# Mutations in a minibinder against a DUF1905 domain-containing protein

Target, a DUF1905 domain-containing protein from Acidobacteriaceae: MKQEFKAVLVAKGPKGAWTYLSAPFDVQEVFGSKARVAVAGTINGFPFRNSLMPEGDGTHSMMVSKKLLAGAKAQAGDIVTVSLDRDEEERPVTVPEELQIALKKHSHAAALFATLTPSQKSEYADWVSSAKQAATQASRSAKAIEMLAAGKKHVR

Starting binder: SRWDEIKELLREIRGELRRKRGHGSRAEIIRDNYEILREIFDNSDEEEEVADFLIRHLKYLRDELRQ

In silico complex, binder last:
């Protein structure tokens, strides 16, 4: 889920060599991981991609490079407005069993599926898994194979 | 020593970054974080708090590169 919050930029080390901010929410609850979480968003409207890093006490923080500080027009001690969500390129995709079976039978479609972004893979996976009946999931999986073979990266 | 462990982690991560030919956003994020941690190491004295911070974050980057 996208998170919007204010945070204080904190500097530490010699001459303020590193700047960071703390996530004011439980990253495990929101993004599902106690480990590093890749995120993308904005600081004061300036776009970024970065990592939320575990600090060992159950909290996460993000290191803010000098380039990102300059782009956000911010410095240590400032309160900044942050908007971020889990980076789509690193979101896990759960492929339903029926689609896995179909992909195993059609190596060409499986190769094309492997080239898709996580978002594109999710479109196929979610469409198949949203069917309640196994027979319908199998039918949608067969159609997914046809769409992949035709070079379609998105579900209709 | 703790500082020797940090030197080894920095060398290992740099080697992994050189070996990888990736140029996506993930690779750039890892390189940016490595450079920050390297700068901290280069400009800090051997203090327990600094060593704890560097070791923890360098281990996370190393583990990320091993995925």
């Amino acid at each position: 889920m996208k998170q919007e919050f204010k945070a204080v930029l904190v500097a530490k080390g010699p001459k303020g060599a590193w700047t960071y901010l703390s996530a004011p929410f439980d990253v495990q609850e929101v993004f599902g991981s106690k480990a590093r979480v890749a995120v993308a968003g904005t600081i004061n409207g300036f776009p970024f991609r970065n990592s939320l890093m575990p600090e060992g006490d159950g909290t996460h923080s993000m290191m803010v490079s000098k380039k990102l500080l300059a782009g956000a027009k911010a410095q240590a001690g400032d309160i900044v407005t942050v908007s971020l969500d889990r980076d789509e390129e690193e979101r896990p995709v759960t492929v339903p069993e029926e689609l896995q079976i179909a992909l195993k039978k059609h190596s060409h479609a499986a190769a094309l599926f492997a080239t898709l972004t996580p978002s594109q893979k999710s479109e196929y996976a979610d469409w198949v898994s949203s069917a309640k009946q196994a027979a319908t999931q199998a039918s949608r999986s067969a159609k997914a194979i046809e769409m992949l073979a035709a070079g379609k990266k998105h579900v209709r | 020593s703790r500082w020797d462990e940090i030197k080894e982690l920095l060398r290992e991560i740099r080697g992994e970054l050189r070996r990888k030919r990736g140029h996506g956003s993930r690779a750039e994020i890892i390189r940016d974080n490595y450079e920050i941690l390297r700068e901290i190491f280069d400009n800090s004295d051997e203090e327990e708090e600094v060593a704890d911070f560097l070791i923890r974050h360098l281990k996370y980057l190393r583990d990320e590169l091993r995925q």

All structures and effects on binding described here are computed predictions, not measurements.

## Helices 2 and 3 of the binder

Round 1 combines R26F in binder helix 2 with E64S in helix 3. The starting design has no reliable placement on the target, so neither original residue has known partners. The pair is predicted to weaken binding. Both mutations remove a charge, but the placement stays uncertain and no contact explains the loss.

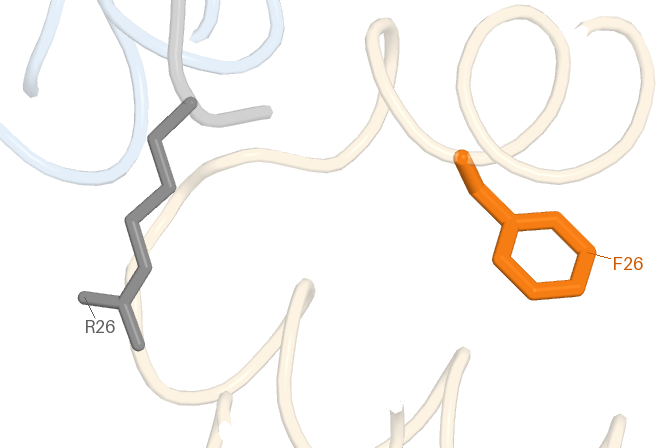
R26F, with the old binder overlaid on the new pose and no target residue near enough to draw; close-ups show the old side chain in gray, the new in orange and target residues in blue. Only one of the repeated predictions is pictured each time, with dashes for its possible hydrogen bonds; some don't hold up in repeat predictions, and the text doesn't count them.

In round 2, R56P replaces a helix 3 arginine that has no assignable contacts. Predicted binding weakens, again without a settled pose. Proline lacks a backbone amide hydrogen and may disrupt the helix.

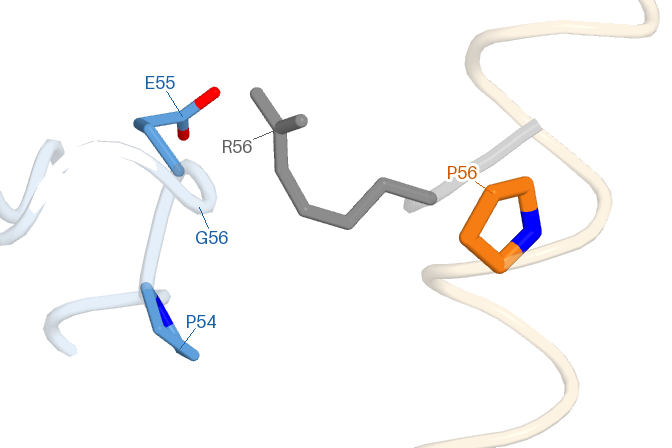
R56P beside target P54, E55 and G56.

Round 3 makes F53T and E64K, both in helix 3 of the unplaced starting design. Together they are predicted to weaken binding. No dependable contacts emerge to separate the loss of an aromatic ring from the reversal of a charge.

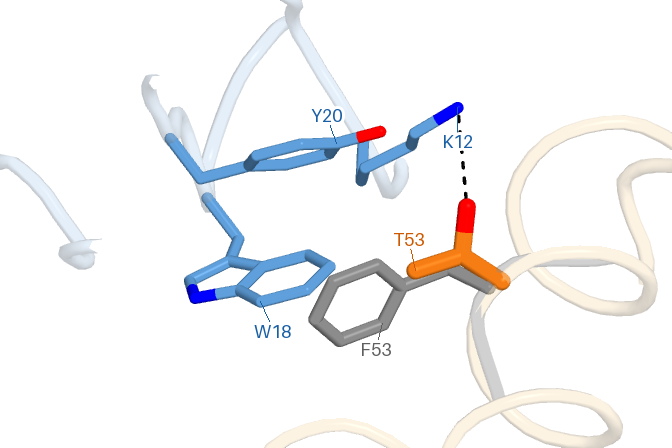
F53T with target K12, W18 and Y20, the old binder overlaid on the new pose.

Round 4 pairs E64K with I40L in helix 2, where the isoleucine's partners are also unknown. The prediction is for weaker binding. Leucine is the milder substitution, but with the pose unresolved neither mutation can be singled out.

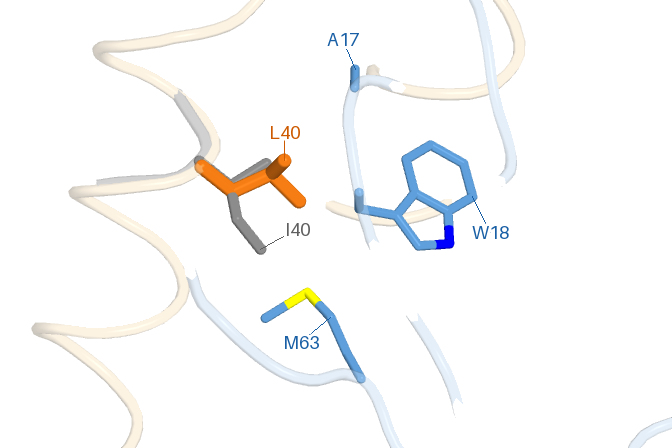
I40L with target A17, W18 and M63, the old binder overlaid on the new pose.

L37P in helix 2 joins R56Q and E64K in round 5, all at positions without defined contacts. This combination is predicted to weaken binding and yields no clear docking. A proline within the helix is one plausible cause among the three changes.

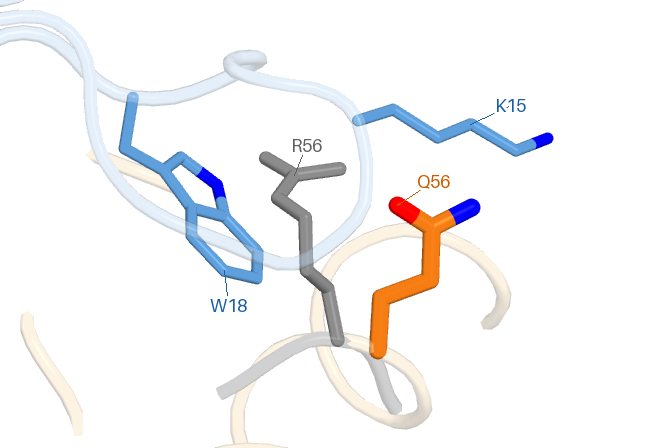
R56Q with target K15 and W18, the old binder overlaid on the new pose.

Round 6 introduces S44I in the loop after helix 2, where the serine has no established partner. Predicted binding is about the same. The isoleucine rests against target G13 and P14, a nonpolar contact that apparently adds little, and the mutation is not kept.

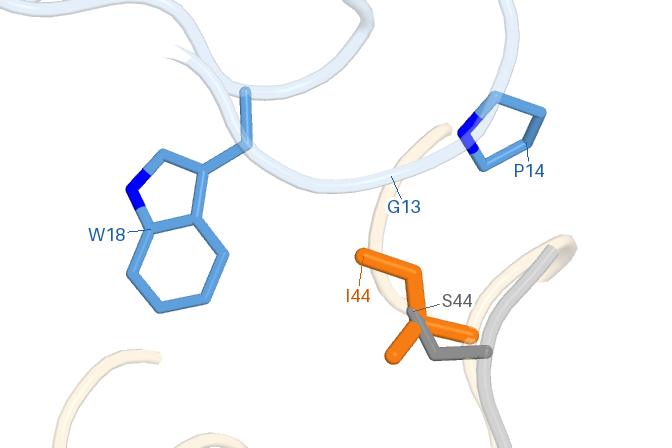
S44I beside target G13, P14 and W18.

In round 7, R26Y and L37V alter two helix 2 residues whose contacts are undetermined. Binding is predicted to weaken, and the binder remains unplaced. Both rounds with an aromatic residue at position 26 fare poorly, though each includes a second mutation.

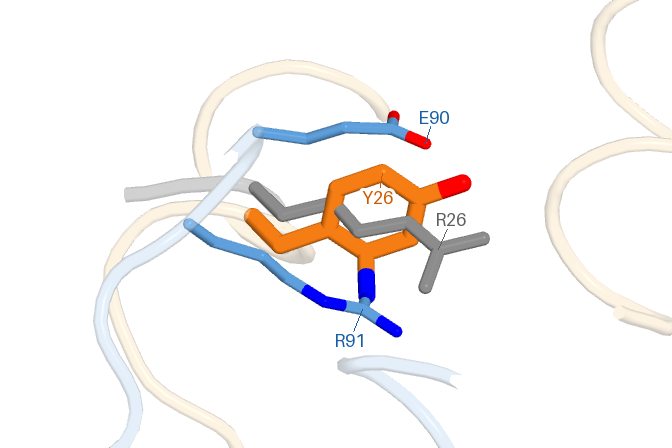
R26Y with target E90 and R91, the old binder overlaid on the new pose.

Round 8 combines S25P, at the start of helix 2, with H57N and D63A in helix 3; none of the old residues has a known contact. The prediction shows no appreciable change in binding. The pose is still uncertain, and the starting sequence remains the best design so far.

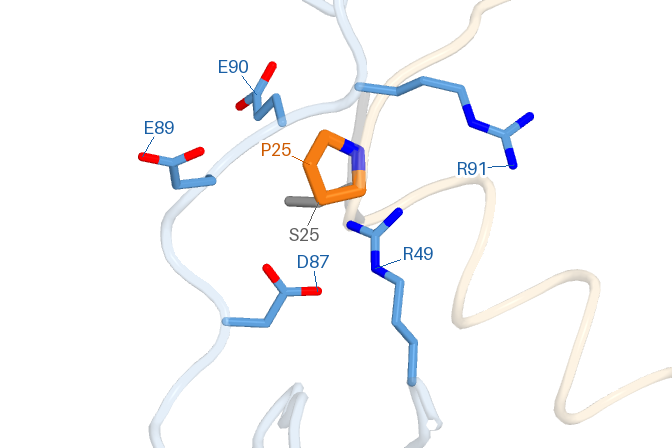
S25P with target R49, D87, E89, E90 and R91, the old binder overlaid on the new pose.

F53L and E64Q, in round 9, return to two helix 3 positions without assigned partners. They are predicted to weaken binding, with no trustworthy pose to show why. Every variant so far that removes the negative charge at binder position 64 does worse, although never as a single mutation.

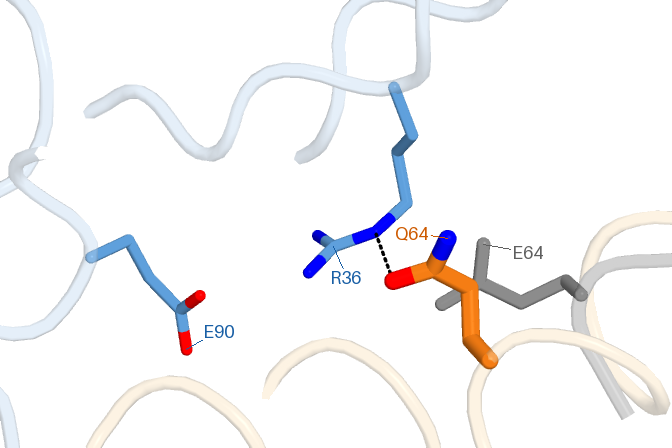
E64Q beside target R36 and E90.

## The middle of binder helix 2

Round 10 makes I36R alone, replacing an isoleucine whose contacts are undefined. Weaker binding is predicted. The arginine cannot be placed reliably, but the result suggests that a long, charged side chain suits this position less than an aliphatic one.

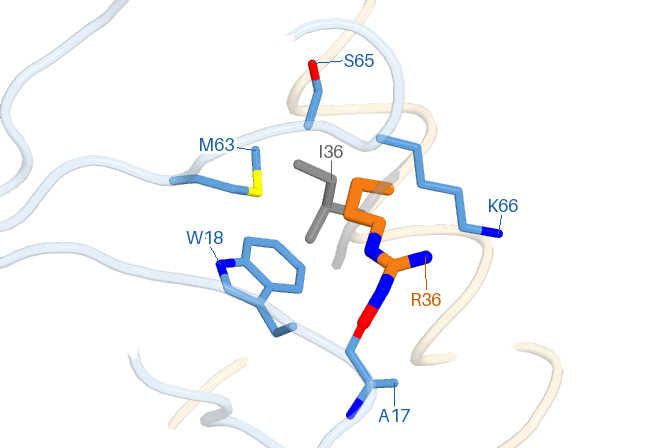
I36R among target A17, W18, M63, S65 and K66.

Round 11 changes the same isoleucine by I36L and adds E64D, again on the unplaced starting design. Predicted binding is essentially unchanged, and neither mutation is kept. Contacts do appear: binder L36 lies against target M63, and binder D64 packs against target R36 and forms a salt bridge with it. Preserving the chemistry at both positions may explain why the pair is tolerated.

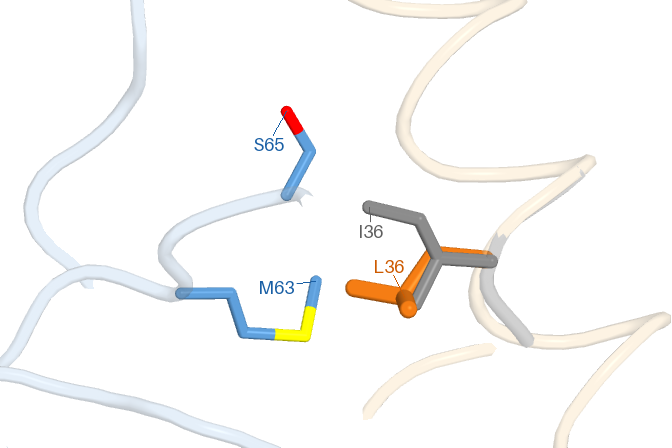
I36L with target M63 and S65, the old binder overlaid on the new pose.

In round 12, L37V alone shortens a leucine with no defined partner. It makes little predicted difference to binding, leaves the pose unresolved and is set aside. By inference, R26Y is the likelier cause of the loss in round 7.

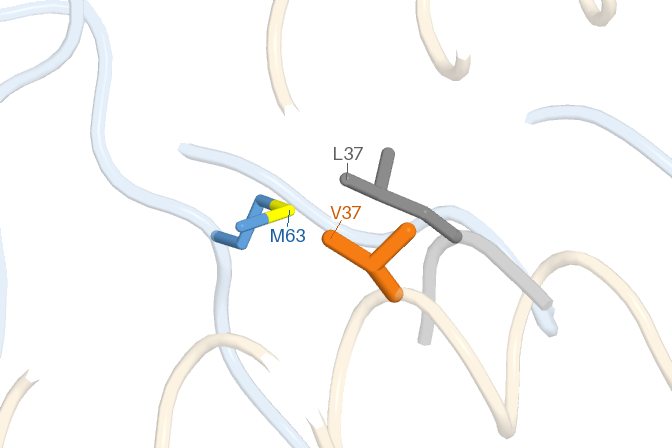
L37V beside target M63.

## The charged edges of the interface

Round 13 combines R26D in helix 2 with H57N in helix 3, where neither old residue has assignable contacts. The pair is predicted to strengthen binding and gives the new best design so far. Binder D26 forms a salt bridge with target R36, and binder N57 packs against target M53. An aspartate plausibly complements the target arginine, which the original arginine would repel and an aromatic residue could not neutralize. Neither mutation is tested alone, so the gain belongs to the pair, and both carry forward.

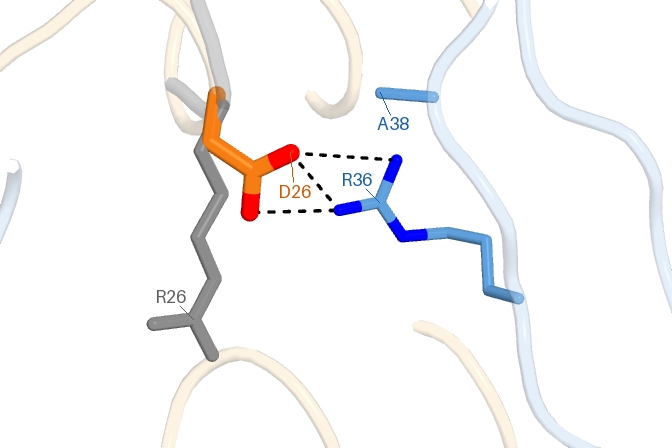
R26D with target R36 and A38, the old binder overlaid on the new pose.

In round 14, E49F replaces a helix 3 glutamate that forms a salt bridge with target K12. Binding is predicted to stay about level, and the mutation is dropped. The phenylalanine packs against target W18, while binder R56 gains a hydrogen bond to the backbone of target P54 and contact with target E55. These additions may simply offset the lost salt bridge.

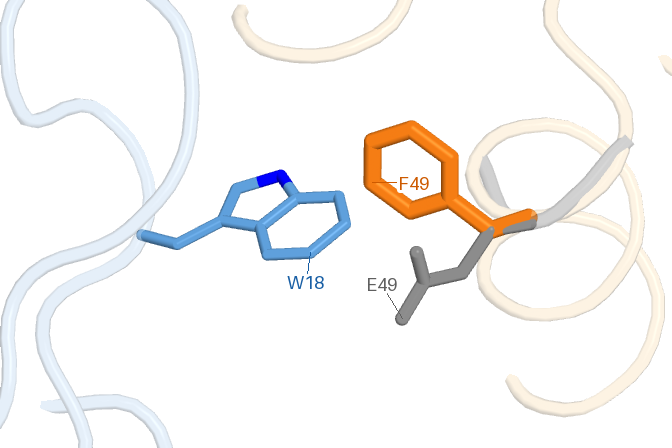
E49F with target W18, the old binder overlaid on the new pose.

Round 15 tests E64D alone, shortening a glutamate that packs against target R36 and forms a salt bridge with it. This is predicted to strengthen binding greatly, and D64 is retained. The aspartate keeps the salt bridge, though not the packing, and binder R56 again reaches target P54 and E55.

A shorter, less flexible side chain may hold the charge pair at a lower entropic cost, but the contacts do not explain so large a gain. The R56 contacts bring no net benefit in round 14, and E64D brings none alongside I36L in round 11. Its value may therefore depend on the round 13 mutations.

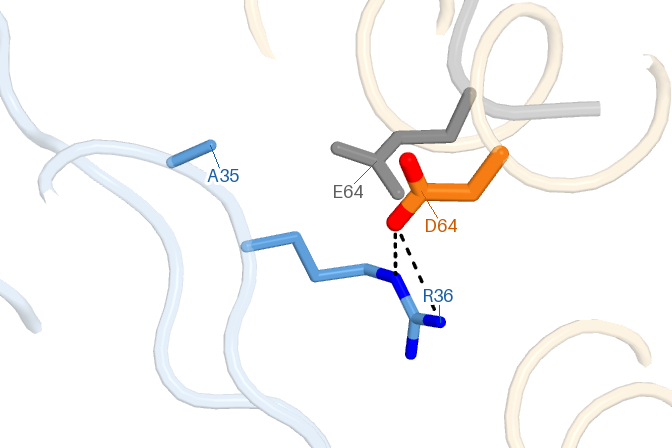
E64D beside target A35 and R36.

## Binder helix 2 and its flanking loops

Round 16 applies S25P alone. In the best design so far, this serine hydrogen-bonds through its backbone to target R49, makes further hydrogen bonds to target R49 and D87, and packs against target E89. The mutation is predicted to weaken binding. The pose shifts, leaving the proline against target E89 and P92 without those hydrogen bonds. Proline has neither a hydroxyl nor an amide hydrogen, which may matter here more than in round 8, where there is no settled pose to disturb.

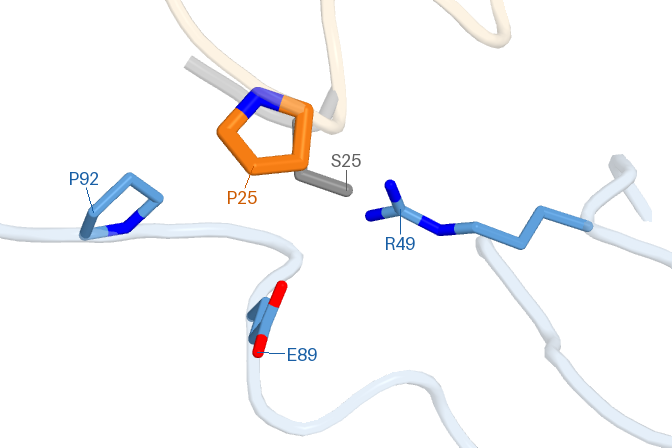
S25P with target R49, E89 and P92, the old binder overlaid on the new pose.

Round 17 makes N33Q, N43A and F53H. Binder N33 hydrogen-bonds to target N50 and S51 and packs against target M63. Binder N43 only grazes target P14, and binder F53 lies against target W18 and M63. No appreciable change in binding is predicted, and none of the three is kept.

Binder Q33 retains the hydrogen bond to target N50 but only packs against S51, while binder A43 brushes target P14 and A17. Binder H53 keeps the contact with target W18. Neither Q33 nor H53 touches target M63, and the salt bridge between binder E39 and target K66 disappears. The surviving hydrogen bond and ring contact may be enough to sustain the interface.

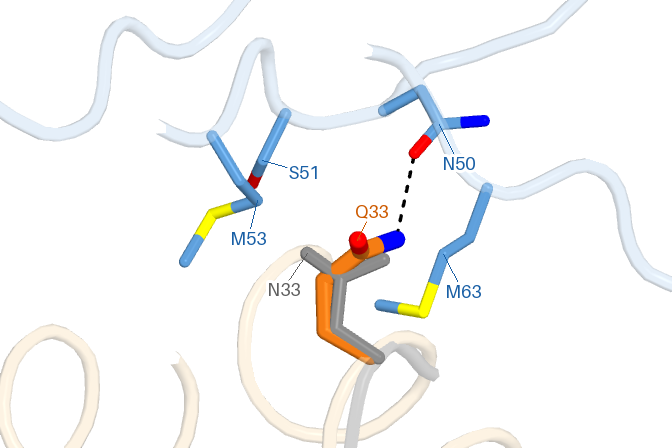
N33Q among target N50, S51, M53 and M63.

Round 18 combines K20R, I36L and E47S. Binder K20 and E47 sit in the loops on either side of helix 2 and make no lasting contact with the target, while I36 packs against target M63 and S65. The prediction is for stronger binding, and all three mutations carry forward.

Binder R20 forms a salt bridge with target E123 and packs against target H154, although it lies near the like charge of target R156. Binder L36 keeps the isoleucine's partners, and binder S47 just reaches target P14. Nearby, binder E16 gains a salt bridge to target R156, binder R19 comes close to that same arginine, and binder R21 packs against target W127. Binder E49 loses its salt bridge to target K12, and binder L61 loses contact with target M53. The added contacts with the target's C-terminal region plausibly outweigh these costs, but no single mutation can be credited.

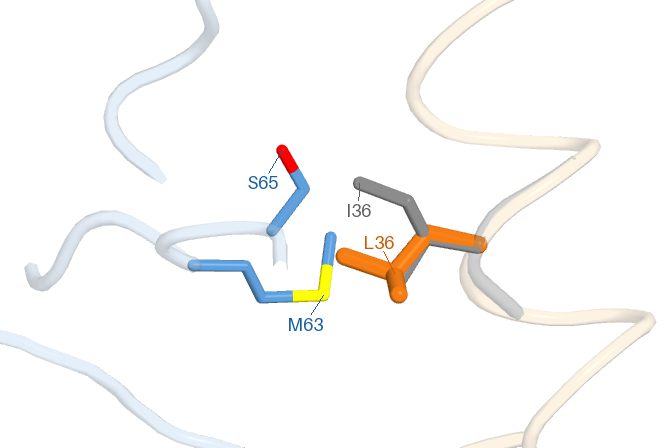
I36L with target M63 and S65, the old binder overlaid on the new pose.

In round 19, I29V shortens a helix 2 residue that packs against target R49 and N50, and A51N replaces a helix 3 residue with no persistent target contact. Together they are predicted to weaken binding and are discarded. The valine keeps the same partners, and the asparagine finds none. Binder S25 gains a hydrogen bond to target R49, and binder L61 regains target M53.

However, the salt bridges from binder E16 to target R156 and from binder R20 to target E123 are lost. Their loss may outweigh the gains and the relief of repulsion between binder R19 and target R156, though it cannot be traced to either mutation.

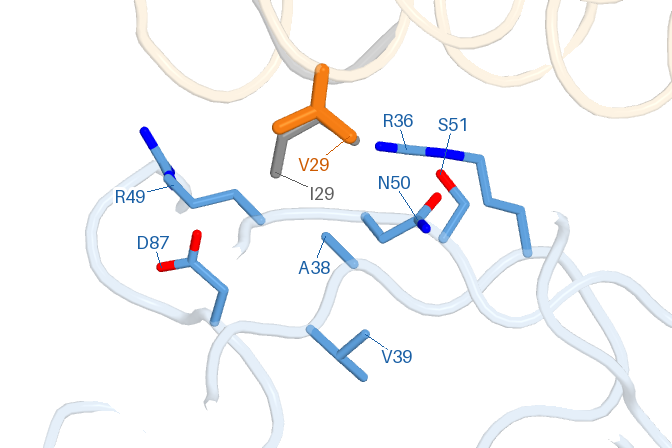
I29V among target R36, A38, V39, R49, N50, S51 and D87.

## The complete interface

The best design overall comes from round 18 and carries K20R, R26D, I36L, E47S, H57N and E64D. It has a confidently modelled interface and is predicted to bind far more strongly than the starting design.

Final binder: SRWDEIKELLREIRGELRRRRGHGSDAEIIRDNYELLREIFDNSDESEEVADFLIRNLKYLRDDLRQ

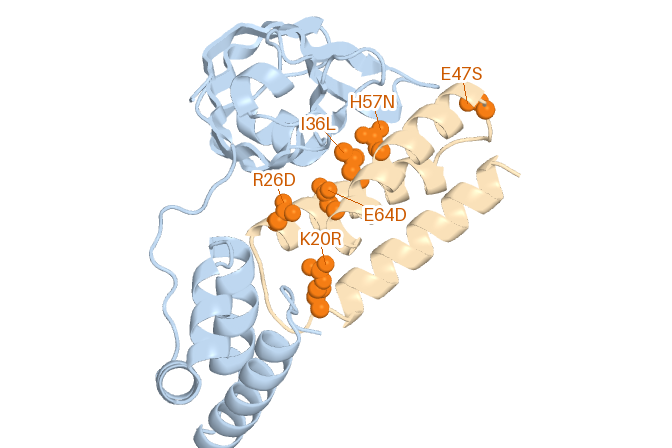
The final complex, with the target in pale blue, the binder in pale orange and the side chains that differ from the start as orange spheres.

The predictions favor acidic residues around target R36, supplied by aspartates at binder positions 26 and 64. They also favor a largely nonpolar center: binder L36 and L37 meet target M63, binder I40 meets target W18, and a ring at binder position 53 spans both. Binder N57 and Y60 cover target M53.

Along helix 2, the favored design has small polar side chains at positions 25 and 33, which hydrogen-bond around target R49, N50, S51 and E89, with aliphatic I29 between them. At the edges, binder E16 and R20 pair with target R156 and E123, binder R21 lies against target W127, and binder R56 engages target P54 and E55.

The predictions disfavor proline at binder position 56, proline at position 25 once the binder is docked, and arginine at position 36. With less certainty, because the mutations come in combinations, they also argue against aromatic residues at position 26, loss of the negative charge at position 64, and changes that cost the salt bridges to target E123 and R156.